Researcher: The target is a bacterial LSM domain protein: MSKQLWNYLRSRVQVVTSDGKVIKGFVTDFIDEMDNDEQDEITILIDNPSPDEPTEISLFESEIISIKAIS

The starting nanobody, numbered sequentially like the target, is: EVQLVESGGGLVQPGGSLRLSCAASGFTVSDVHTGWFRQAPGQEREFVALISPGDGSTDYSDSAKGRFTISRDNAKNTVYLQMNSLKPEDTGVYFCAAFDLDDPDVSYGGYSYWGQGTQVTVSS

Backbone model:
Amino acid sequence: MSKQLWNYLRSRVQVVTSDGKVIKGFVTDFIDEMDNDEQDEITILIDNPSPDEPTEISLFESEIISIKAIS
Amino acid sequence: EVQLVESGGGLVQPGGSLRLSCAASGFTVSDVHTGWFRQAPGQEREFVALISPGDGSTDYSDSAKGRFTISRDNAKNTVYLQMNSLKPEDTGVYFCAAFDLDDPDVSYGGYSYWGQGTQVTVSS
């Protein structure tokens, strides 16, 4: 079922990934499946990353169990 | 000291039910994300279910939807996994895990605390 990821562009979100990780951050980019020849995709700027962790992550729709806007 | 202690595993027949418990100490379960994961021998650990802090919204893997229910009893500081319609493919060690919201690094990655696991075996 489509999650309509474009709706979250420029929103702060909580995402649960397919492997159970929880990510809090800000959605900075959306790429339509037609543009990347894969799936709809978002890029999240991660809140308060530690020096050894990524500052951003890109997720395909199939890698997202749930996404919701947060304050 | 943070501890998570799972219990309630066992041997059941296909179609049976089990209720797993995850008793927590050292933190308040309603303040954190708490999840259940499972691992069969030779397989990667697999997400099963998650309950979120505050309103207690829940998320499930595709394999768990419709059969399993995660819940929380704040008075007992305990998280549960009710597993119904069990199948042999549900066999594995079930782990309770918590996402530590007090850690400044807790905006990315996996769970900070894990229990030792409880064995669930579904055998015909």
């Amino acid at each position: 079922m489509s999650k309509q990821l474009w709706n979250y562009l420029r929103s702060r979100v909580q995402v649960v990934t397919s492997d159970g990780k929880v990510i809090k951050g800000f959605v900075t980019d959306f790429i339509d499946e037609m543009d990347n020849d894969e799936q709809d995709e978002i890029t999240i700027l991660i809140d308060n990353p530690s020096p050894d962790e990524p500052t951003e992550i890109s997720l395909f729709e199939s890698e997202i169990i749930s996404i919701k806007a947060i304050s | 000291e943070v501890q998570l202690v799972e219990s309630g595993g066992g041997l059941v027949q296909p179609g049976g039910s089990l209720r797993l418990s995850c008793a927590a100490s050292g933190f308040t379960v309603s303040d954190v994300h708490t999840g259940w994961f499972r691992q069969a021998p030779g397989q990667e650990r697999e997400f099963v279910a998650l309950i979120s802090p505050g309103d207690g919204s829940t998320d499930y893997s595709d394999s768990a939807k419709g059969r399993f229910t995660i819940s929380r009893d704040n008075a007992k500081n305990t998280v549960y996994l009710q597993m119904n319609s069990l199948k042999p493919e549900d066999t594995g060690v079930y782990f309770c895990a918590a996402f530590d919201l007090d850690d400044p690094d807790v905006s990315y990655g996996g769970y900070s605390y894990w229990g030792q696991g409880t064995q669930v075996t579904v055998s015909s």

Modeller: All structures and binding outcomes here are computed predictions, not measurements.

Researcher: What do the binder changes Ser107Asp and Gly109Ala do?

Modeller: These CDR3 residues form backbone hydrogen bonds with target Lys24 and Val22, respectively, and Ser107 also bonds to the backbone of target Asp47. The pair is predicted to be deleterious, leaving no reliable binding pose. Aspartate may be repelled by Asp47, but neither change is isolated.

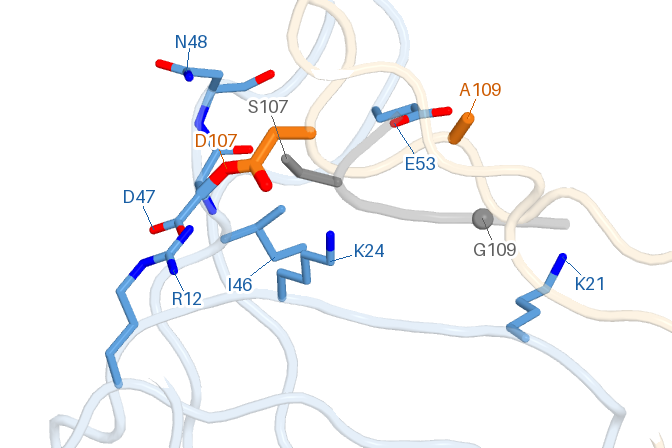
Ser107Asp and Gly109Ala, with old side chains gray and new ones orange, near target Lys21, Lys24, Asp47 and Glu53 in blue. The close-ups each come from a single predicted structure, whose polar contacts are dashed; some don't hold up in repeat predictions, and the text doesn't count them.

Researcher: What about Asp59Phe with Tyr111Ser?

Modeller: Asp59 in CDR2 hydrogen-bonds to target Ser66, while Tyr111 in CDR3 grazes target Gly20 and Val22. This is a poorer predicted binder, with uncertain placement. Phenylalanine cannot supply that side-chain bond, which may contribute.

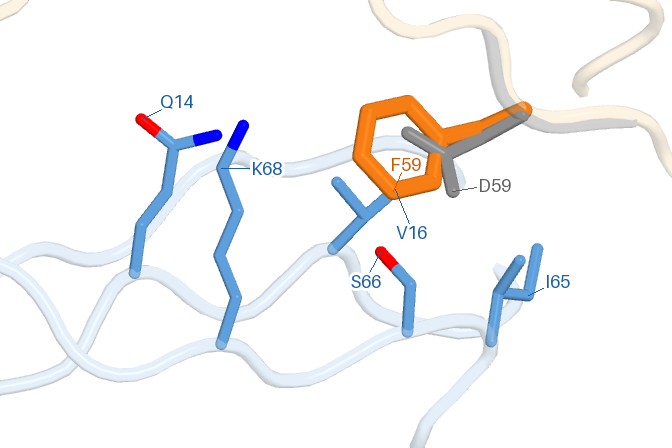
Asp59Phe, overlaid on the baseline pose, near target Val16, Ile65 and Ser66.

Researcher: And His33Trp with Asp59Leu?

Modeller: His33 in CDR1 bonds to target Gln14 and rests against Val22; Asp59 bonds to target Ser66. The step is predicted to be deleterious, and the complex is poorly defined. Losing polar partners could explain this, as could tryptophan's bulk.

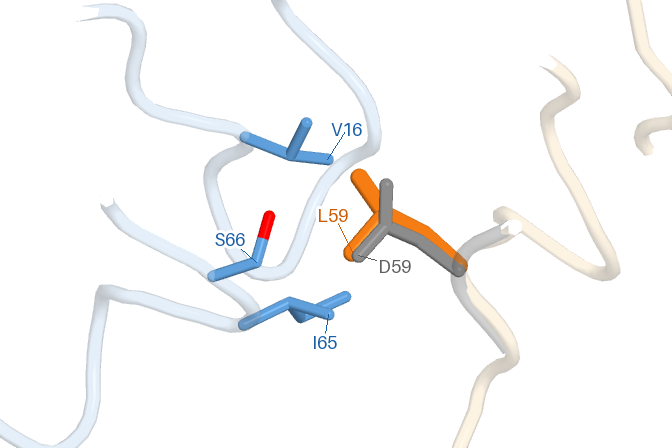
Asp59Leu, overlaid on the baseline pose, beside target Val16, Ile65 and Ser66.

Researcher: What happens with Tyr108Ala alone?

Modeller: Tyr108 in CDR3 nestles against target Ile23, Ile46, Glu53, Pro54 and Ile57. Alanine makes a poorer predicted binder without a dependable pose. A methyl group probably cannot cover this largely hydrophobic patch as the ring does.

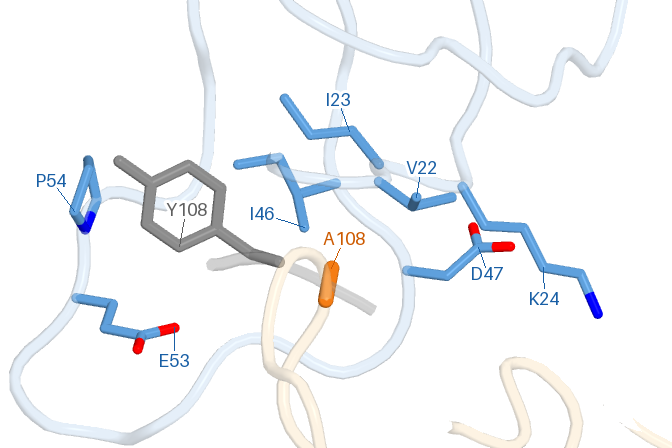
Tyr108Ala among target Ile23, Ile46, Glu53 and Pro54.

Researcher: How does Pro104Glu fare?

Modeller: Pro104 in CDR3 only brushes target Asn48. Replacing it is predicted to be deleterious, with no clear docking arrangement. So faint a contact explains little; proline's rigid ring may instead help shape the loop.

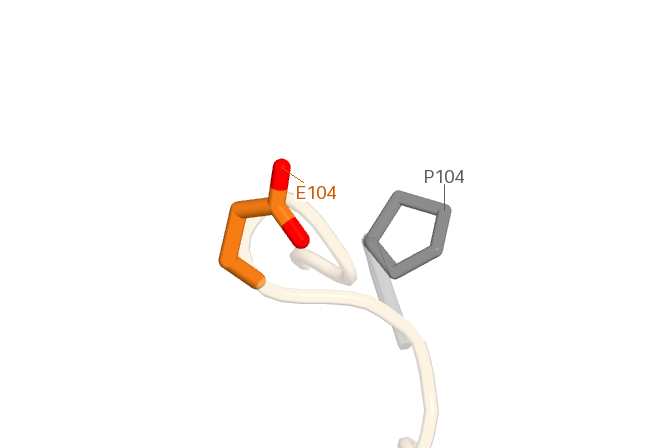
Pro104Glu, overlaid on the baseline pose, with no target residue near enough to draw.

Researcher: Suppose Pro104Lys comes with Ser57Arg?

Modeller: Besides the proline near target Asn48, this replaces a CDR2 serine that hydrogen-bonds to target Lys68. The result is a far poorer predicted binder whose contacts cannot be assigned. Arginine may repel Lys68, and the loop may again miss its proline.

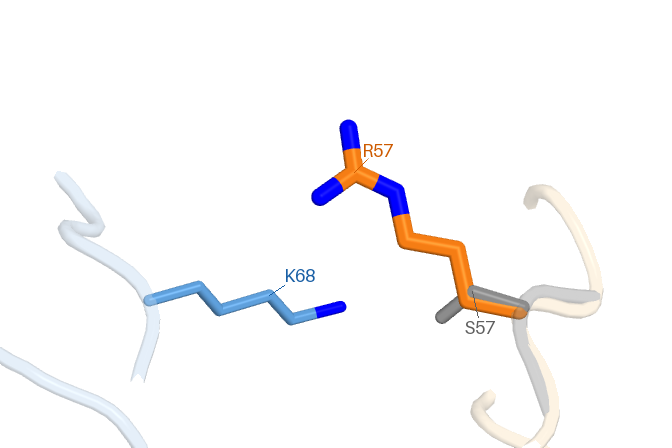
Ser57Arg, overlaid on the baseline pose, beside target Lys68.

Researcher: What does Ser52Glu do?

Modeller: Ser52 in CDR2 lightly touches target Gln14 and Lys68. Glutamate is predicted to be deleterious and leaves the pose uncertain. The contacts do not explain why, since a nearby lysine might have welcomed a negative charge.

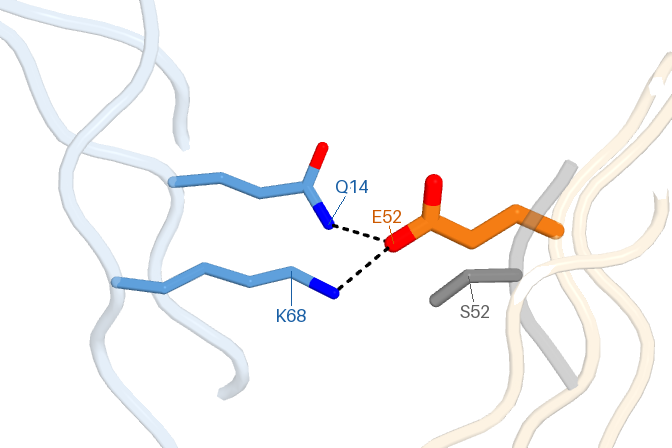
Ser52Glu near target Gln14 and Lys68.

Researcher: How about Ser57Arg, Tyr108Trp and Tyr111Phe together?

Modeller: Ser57 bonds to target Lys68, Tyr108 covers the patch around target Ile23, and Tyr111 skims target Gly20 and Val22. The combination is predicted to be strongly deleterious, with no trustworthy pose. Both rings stay aromatic, but altered shape or repulsion from Lys68 could outweigh that similarity.

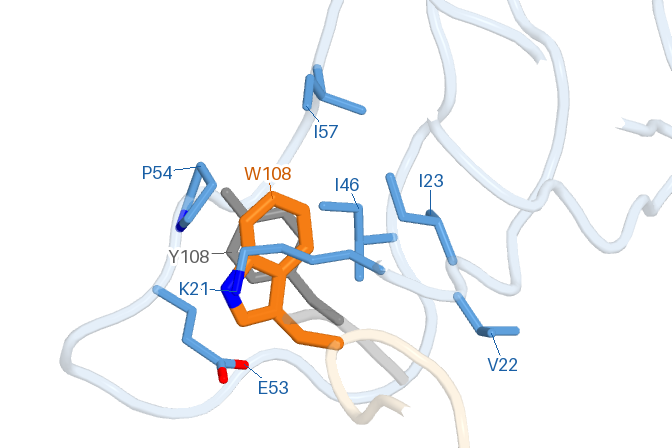
Tyr108Trp among target Ile23, Ile46, Pro54 and Ile57.

Researcher: And Ser107His by itself?

Modeller: Ser107 bonds to the backbones of target Lys24 and Asp47. Histidine is predicted to be neutral, so the starting design remains the baseline. His107 merely grazes target Asn48, while binder Asp59 gains packing against target Ile65, perhaps offsetting the lost bonds.

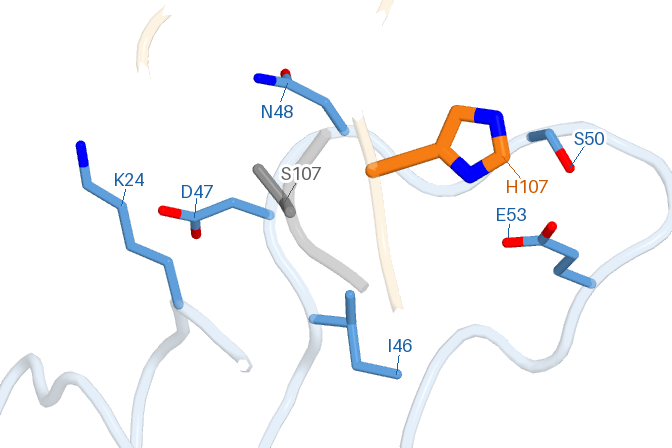
Ser107His near target Lys24, Asp47 and Asn48.

Researcher: What comes of His33Val, Leu50Trp and Ser107Asp?

Modeller: His33 contacts target Gln14 and Val22, Leu50 in CDR2 leans on target Val16, and Ser107 bonds to target Lys24 and Asp47. This is a much poorer predicted binder that cannot be placed reliably. A lost hydrogen bond, crowding and charge repulsion are all plausible causes.

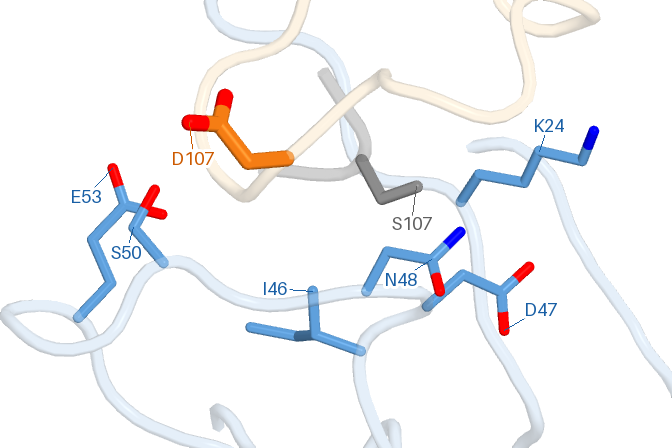
Ser107Asp near target Lys24, Asp47 and Glu53.

Researcher: What about Gly109Pro?

Modeller: Gly109 pairs backbone to backbone with Val22 in a target strand. Proline is predicted to be deleterious, and the binding geometry becomes unclear. It lacks an amide hydrogen and restricts the backbone, so it probably disrupts that pairing.

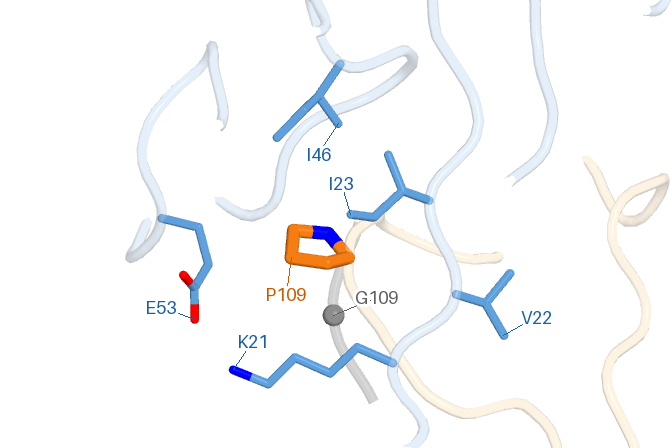
Gly109Pro beside target Lys21, Val22 and Ile23.

Researcher: And Ser107Ile, Gly109Leu and Gly110Tyr?

Modeller: Ser107 and Gly109 hold the target strand at Lys24 and Val22, while Gly110 has no lasting contact. Together the changes are predicted to be strongly deleterious, with no convincing pose. Three larger side chains may be too much for this short stretch of CDR3.

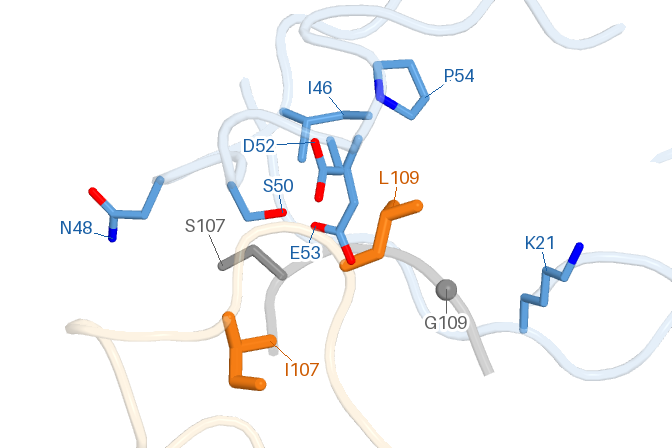
Ser107Ile and Gly109Leu, overlaid on the baseline pose, near target Lys21, Ile46 and Glu53.

Researcher: How do Ser57Tyr and Tyr108Arg compare with the baseline?

Modeller: Ser57 bonds to target Lys68, and Tyr108 lies against the target's isoleucines and Pro54. The variant is a far poorer predicted binder, its placement unresolved. Putting a charge on that greasy patch may be costly, though this step cannot separate the two changes.

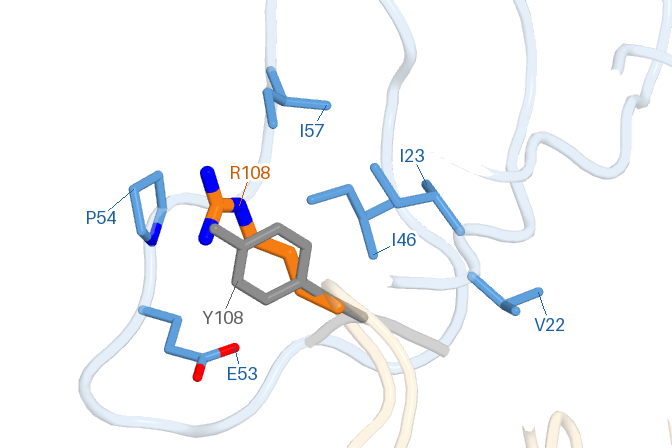
Tyr108Arg among target Ile23, Ile46, Glu53 and Ile57.

Researcher: What do Ser52Arg and Gly110Thr give?

Modeller: Ser52 just reaches target Gln14 and Lys68, and Gly110 has no regular partner. The pair is predicted to be beneficial and becomes the baseline. Arg52 hydrogen-bonds to target Gln14, Thr110 brushes target Lys21, and binder Tyr111 settles against target Gly20. These gains apparently outweigh losing the bond between binder Ser57 and target Lys68, but neither change can take sole credit.

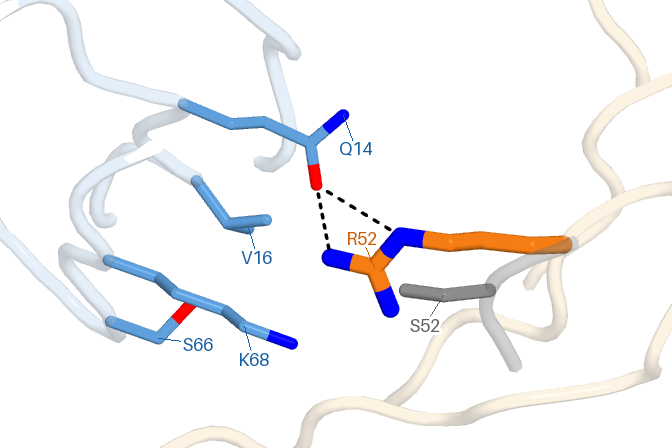
Ser52Arg near target Gln14, Val16, Ser66 and Lys68.

Researcher: From there, what about Arg52Phe, Val106Ser and Gly109Val?

Modeller: Arg52 bonds to target Gln14, Val106 in CDR3 skims target Lys24, and Gly109 pairs with target Val22. This step is predicted to be strongly deleterious. Without a reliable pose, the contacts cannot identify the cause.

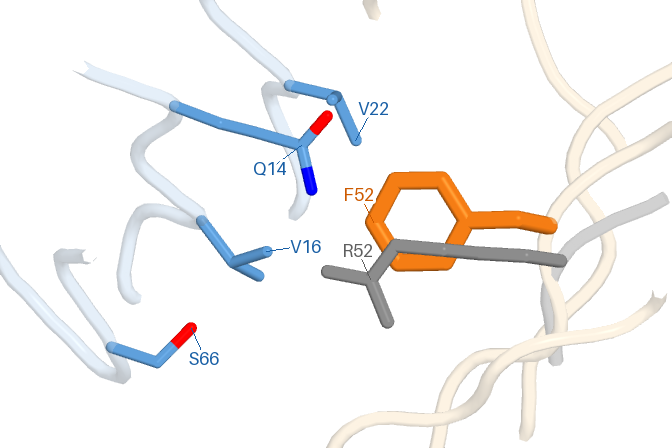
Arg52Phe near target Gln14, Val16, Val22 and Ser66.

Researcher: And Arg52Phe and Gly109Val with Phe99Ser instead?

Modeller: Arg52 bonds to target Gln14, while Gly109 and Phe99, both in CDR3, contact target Val22. This is a far better predicted binder and the new baseline. Phe52 spreads over target Gln14, Val16 and Val22. Val109 keeps the backbone bond and adds packing against Val22, while Ser99 makes no persistent contact. Binder Asp59, Ser107 and Thr110 also gain packing on target Ile65, Lys24 and Lys21, respectively.

Phe52 and Val109 appear in the previous step too, so context matters. Removing the ring at binder position 99 may make room for them around target Val22, although the two variants also differ at 106.

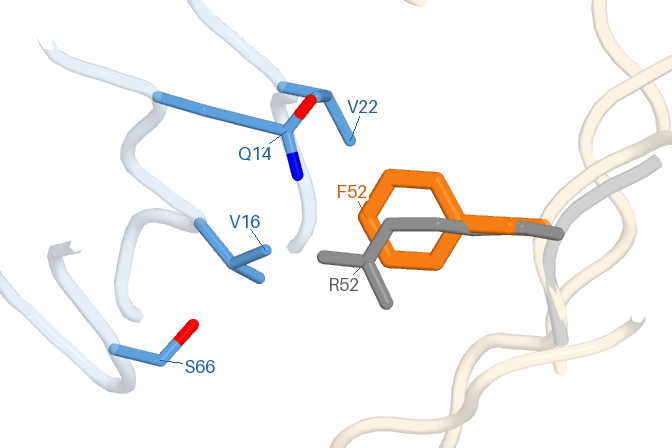
Arg52Phe with target Gln14, Val16, Val22 and Ser66 around it.

Researcher: What does Tyr108Arg do alone on this baseline?

Modeller: Tyr108 now lies against target Lys21, Ile23, Ile46, Glu53 and Pro54. The change is predicted to be deleterious. Arginine makes only glancing contacts with target Val22, Ile23, Ile46, Glu53 and Pro54, suggesting that ring packing matters more than a possible attraction to Glu53.

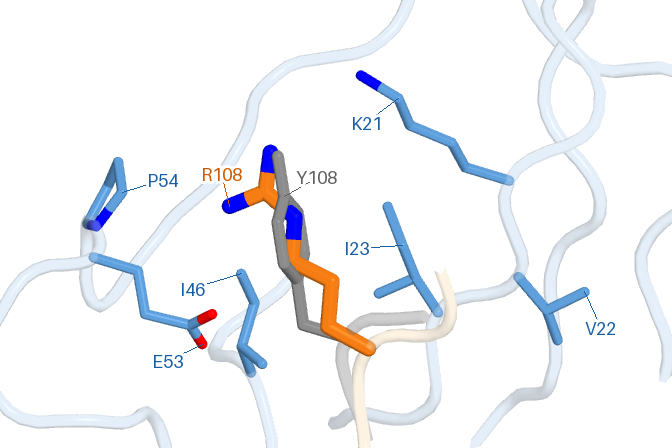
Tyr108Arg among target Lys21, Ile23, Ile46, Glu53 and Pro54.

Researcher: How about Asp59Trp, Asp105Gln and Tyr108Asn?

Modeller: Asp59 bonds to target Ser66 and rests on Val16 and Ile65, Asp105 in CDR3 grazes target Asn48, and Tyr108 covers its hydrophobic patch. A much poorer predicted binder results, with no settled pose. Disturbing two well-connected positions at once is the likely reason.

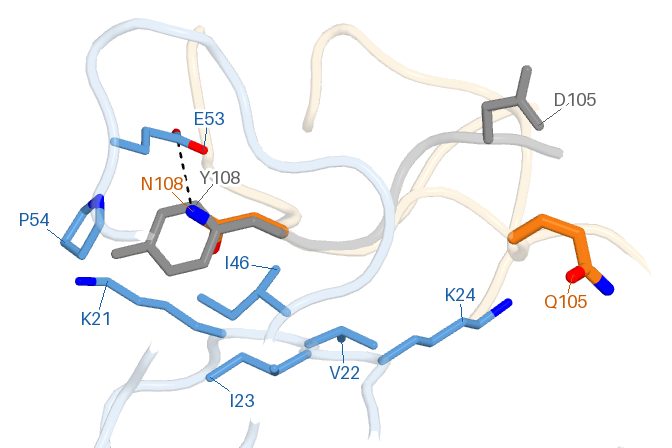
Tyr108Asn and Asp105Gln with target Ile23, Lys24, Ile46 and Glu53.

Researcher: And Val106Ser alone?

Modeller: Val106 has only a faint contact with target Lys24. Serine is predicted to be beneficial and joins the baseline. It brushes target Glu53, and binder framework Phe47 gains packing against target Ser18. However, binder Ser107 loses its bond to target Asp47, and binder Asp103 approaches the like-charged Glu53. These mixed contacts do not clearly explain the gain; a small polar residue may suit this peripheral position.

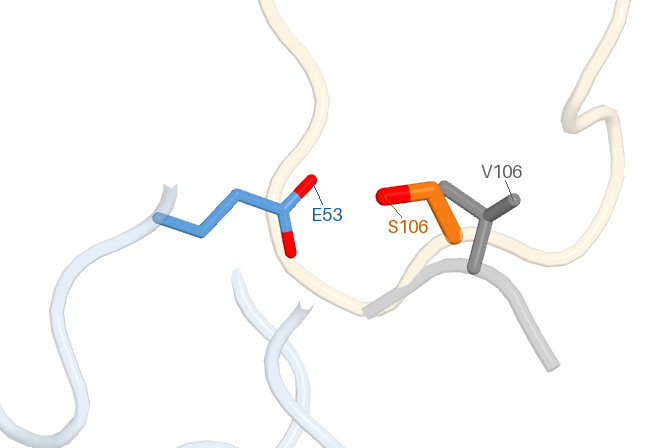
Val106Ser beside target Glu53.

Researcher: Which design ranks highest overall?

Modeller: The one carrying Ser52Phe, Phe99Ser, Val106Ser, Gly109Val and Gly110Thr, a far better predicted binder than the start: EVQLVESGGGLVQPGGSLRLSCAASGFTVSDVHTGWFRQAPGQEREFVALIFPGDGSTDYSDSAKGRFTISRDNAKNTVYLQMNSLKPEDTGVYFCAASDLDDPDSSYVTYSYWGQGTQVTVSS

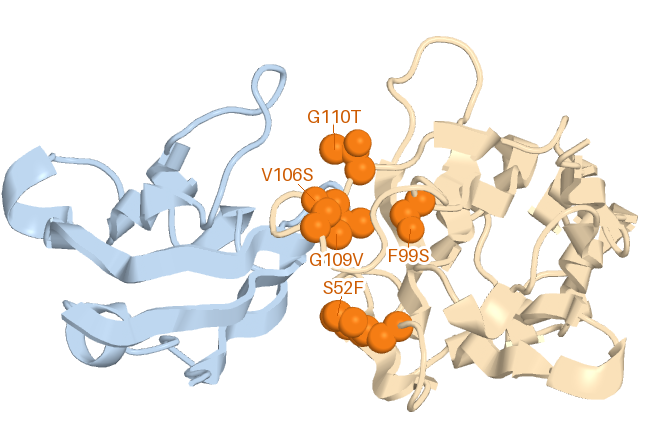
The final complex, with the target pale blue, the binder pale orange and side chains that differ from the start as orange spheres.

Researcher: What does this target want from a binder?

Modeller: The predictions favor backbone pairing from binder positions 107 and 109 to target Lys24 and Val22, surrounded by hydrophobic packing. Binder Tyr108 covers target Ile23, Ile46 and Pro54. Binder Phe52 and Val109 suit the surface around target Val22 when accompanied by a small residue at 99, with Leu50 on target Val16 and Phe47 on the target's Ser18 to Gly20 loop. On the polar side, they favor binder Asp59 bonding to target Ser66 and, in this setting, serine at 106, while binder Thr110 and Tyr111 meet target Lys21 and Gly20.

They disfavor alanine or arginine at binder position 108, proline at 109, and glutamate at 52 or 104. Hydrophobic replacements at 59, large residues at 57 and aspartate at 107 also look risky, though these appear only alongside other changes.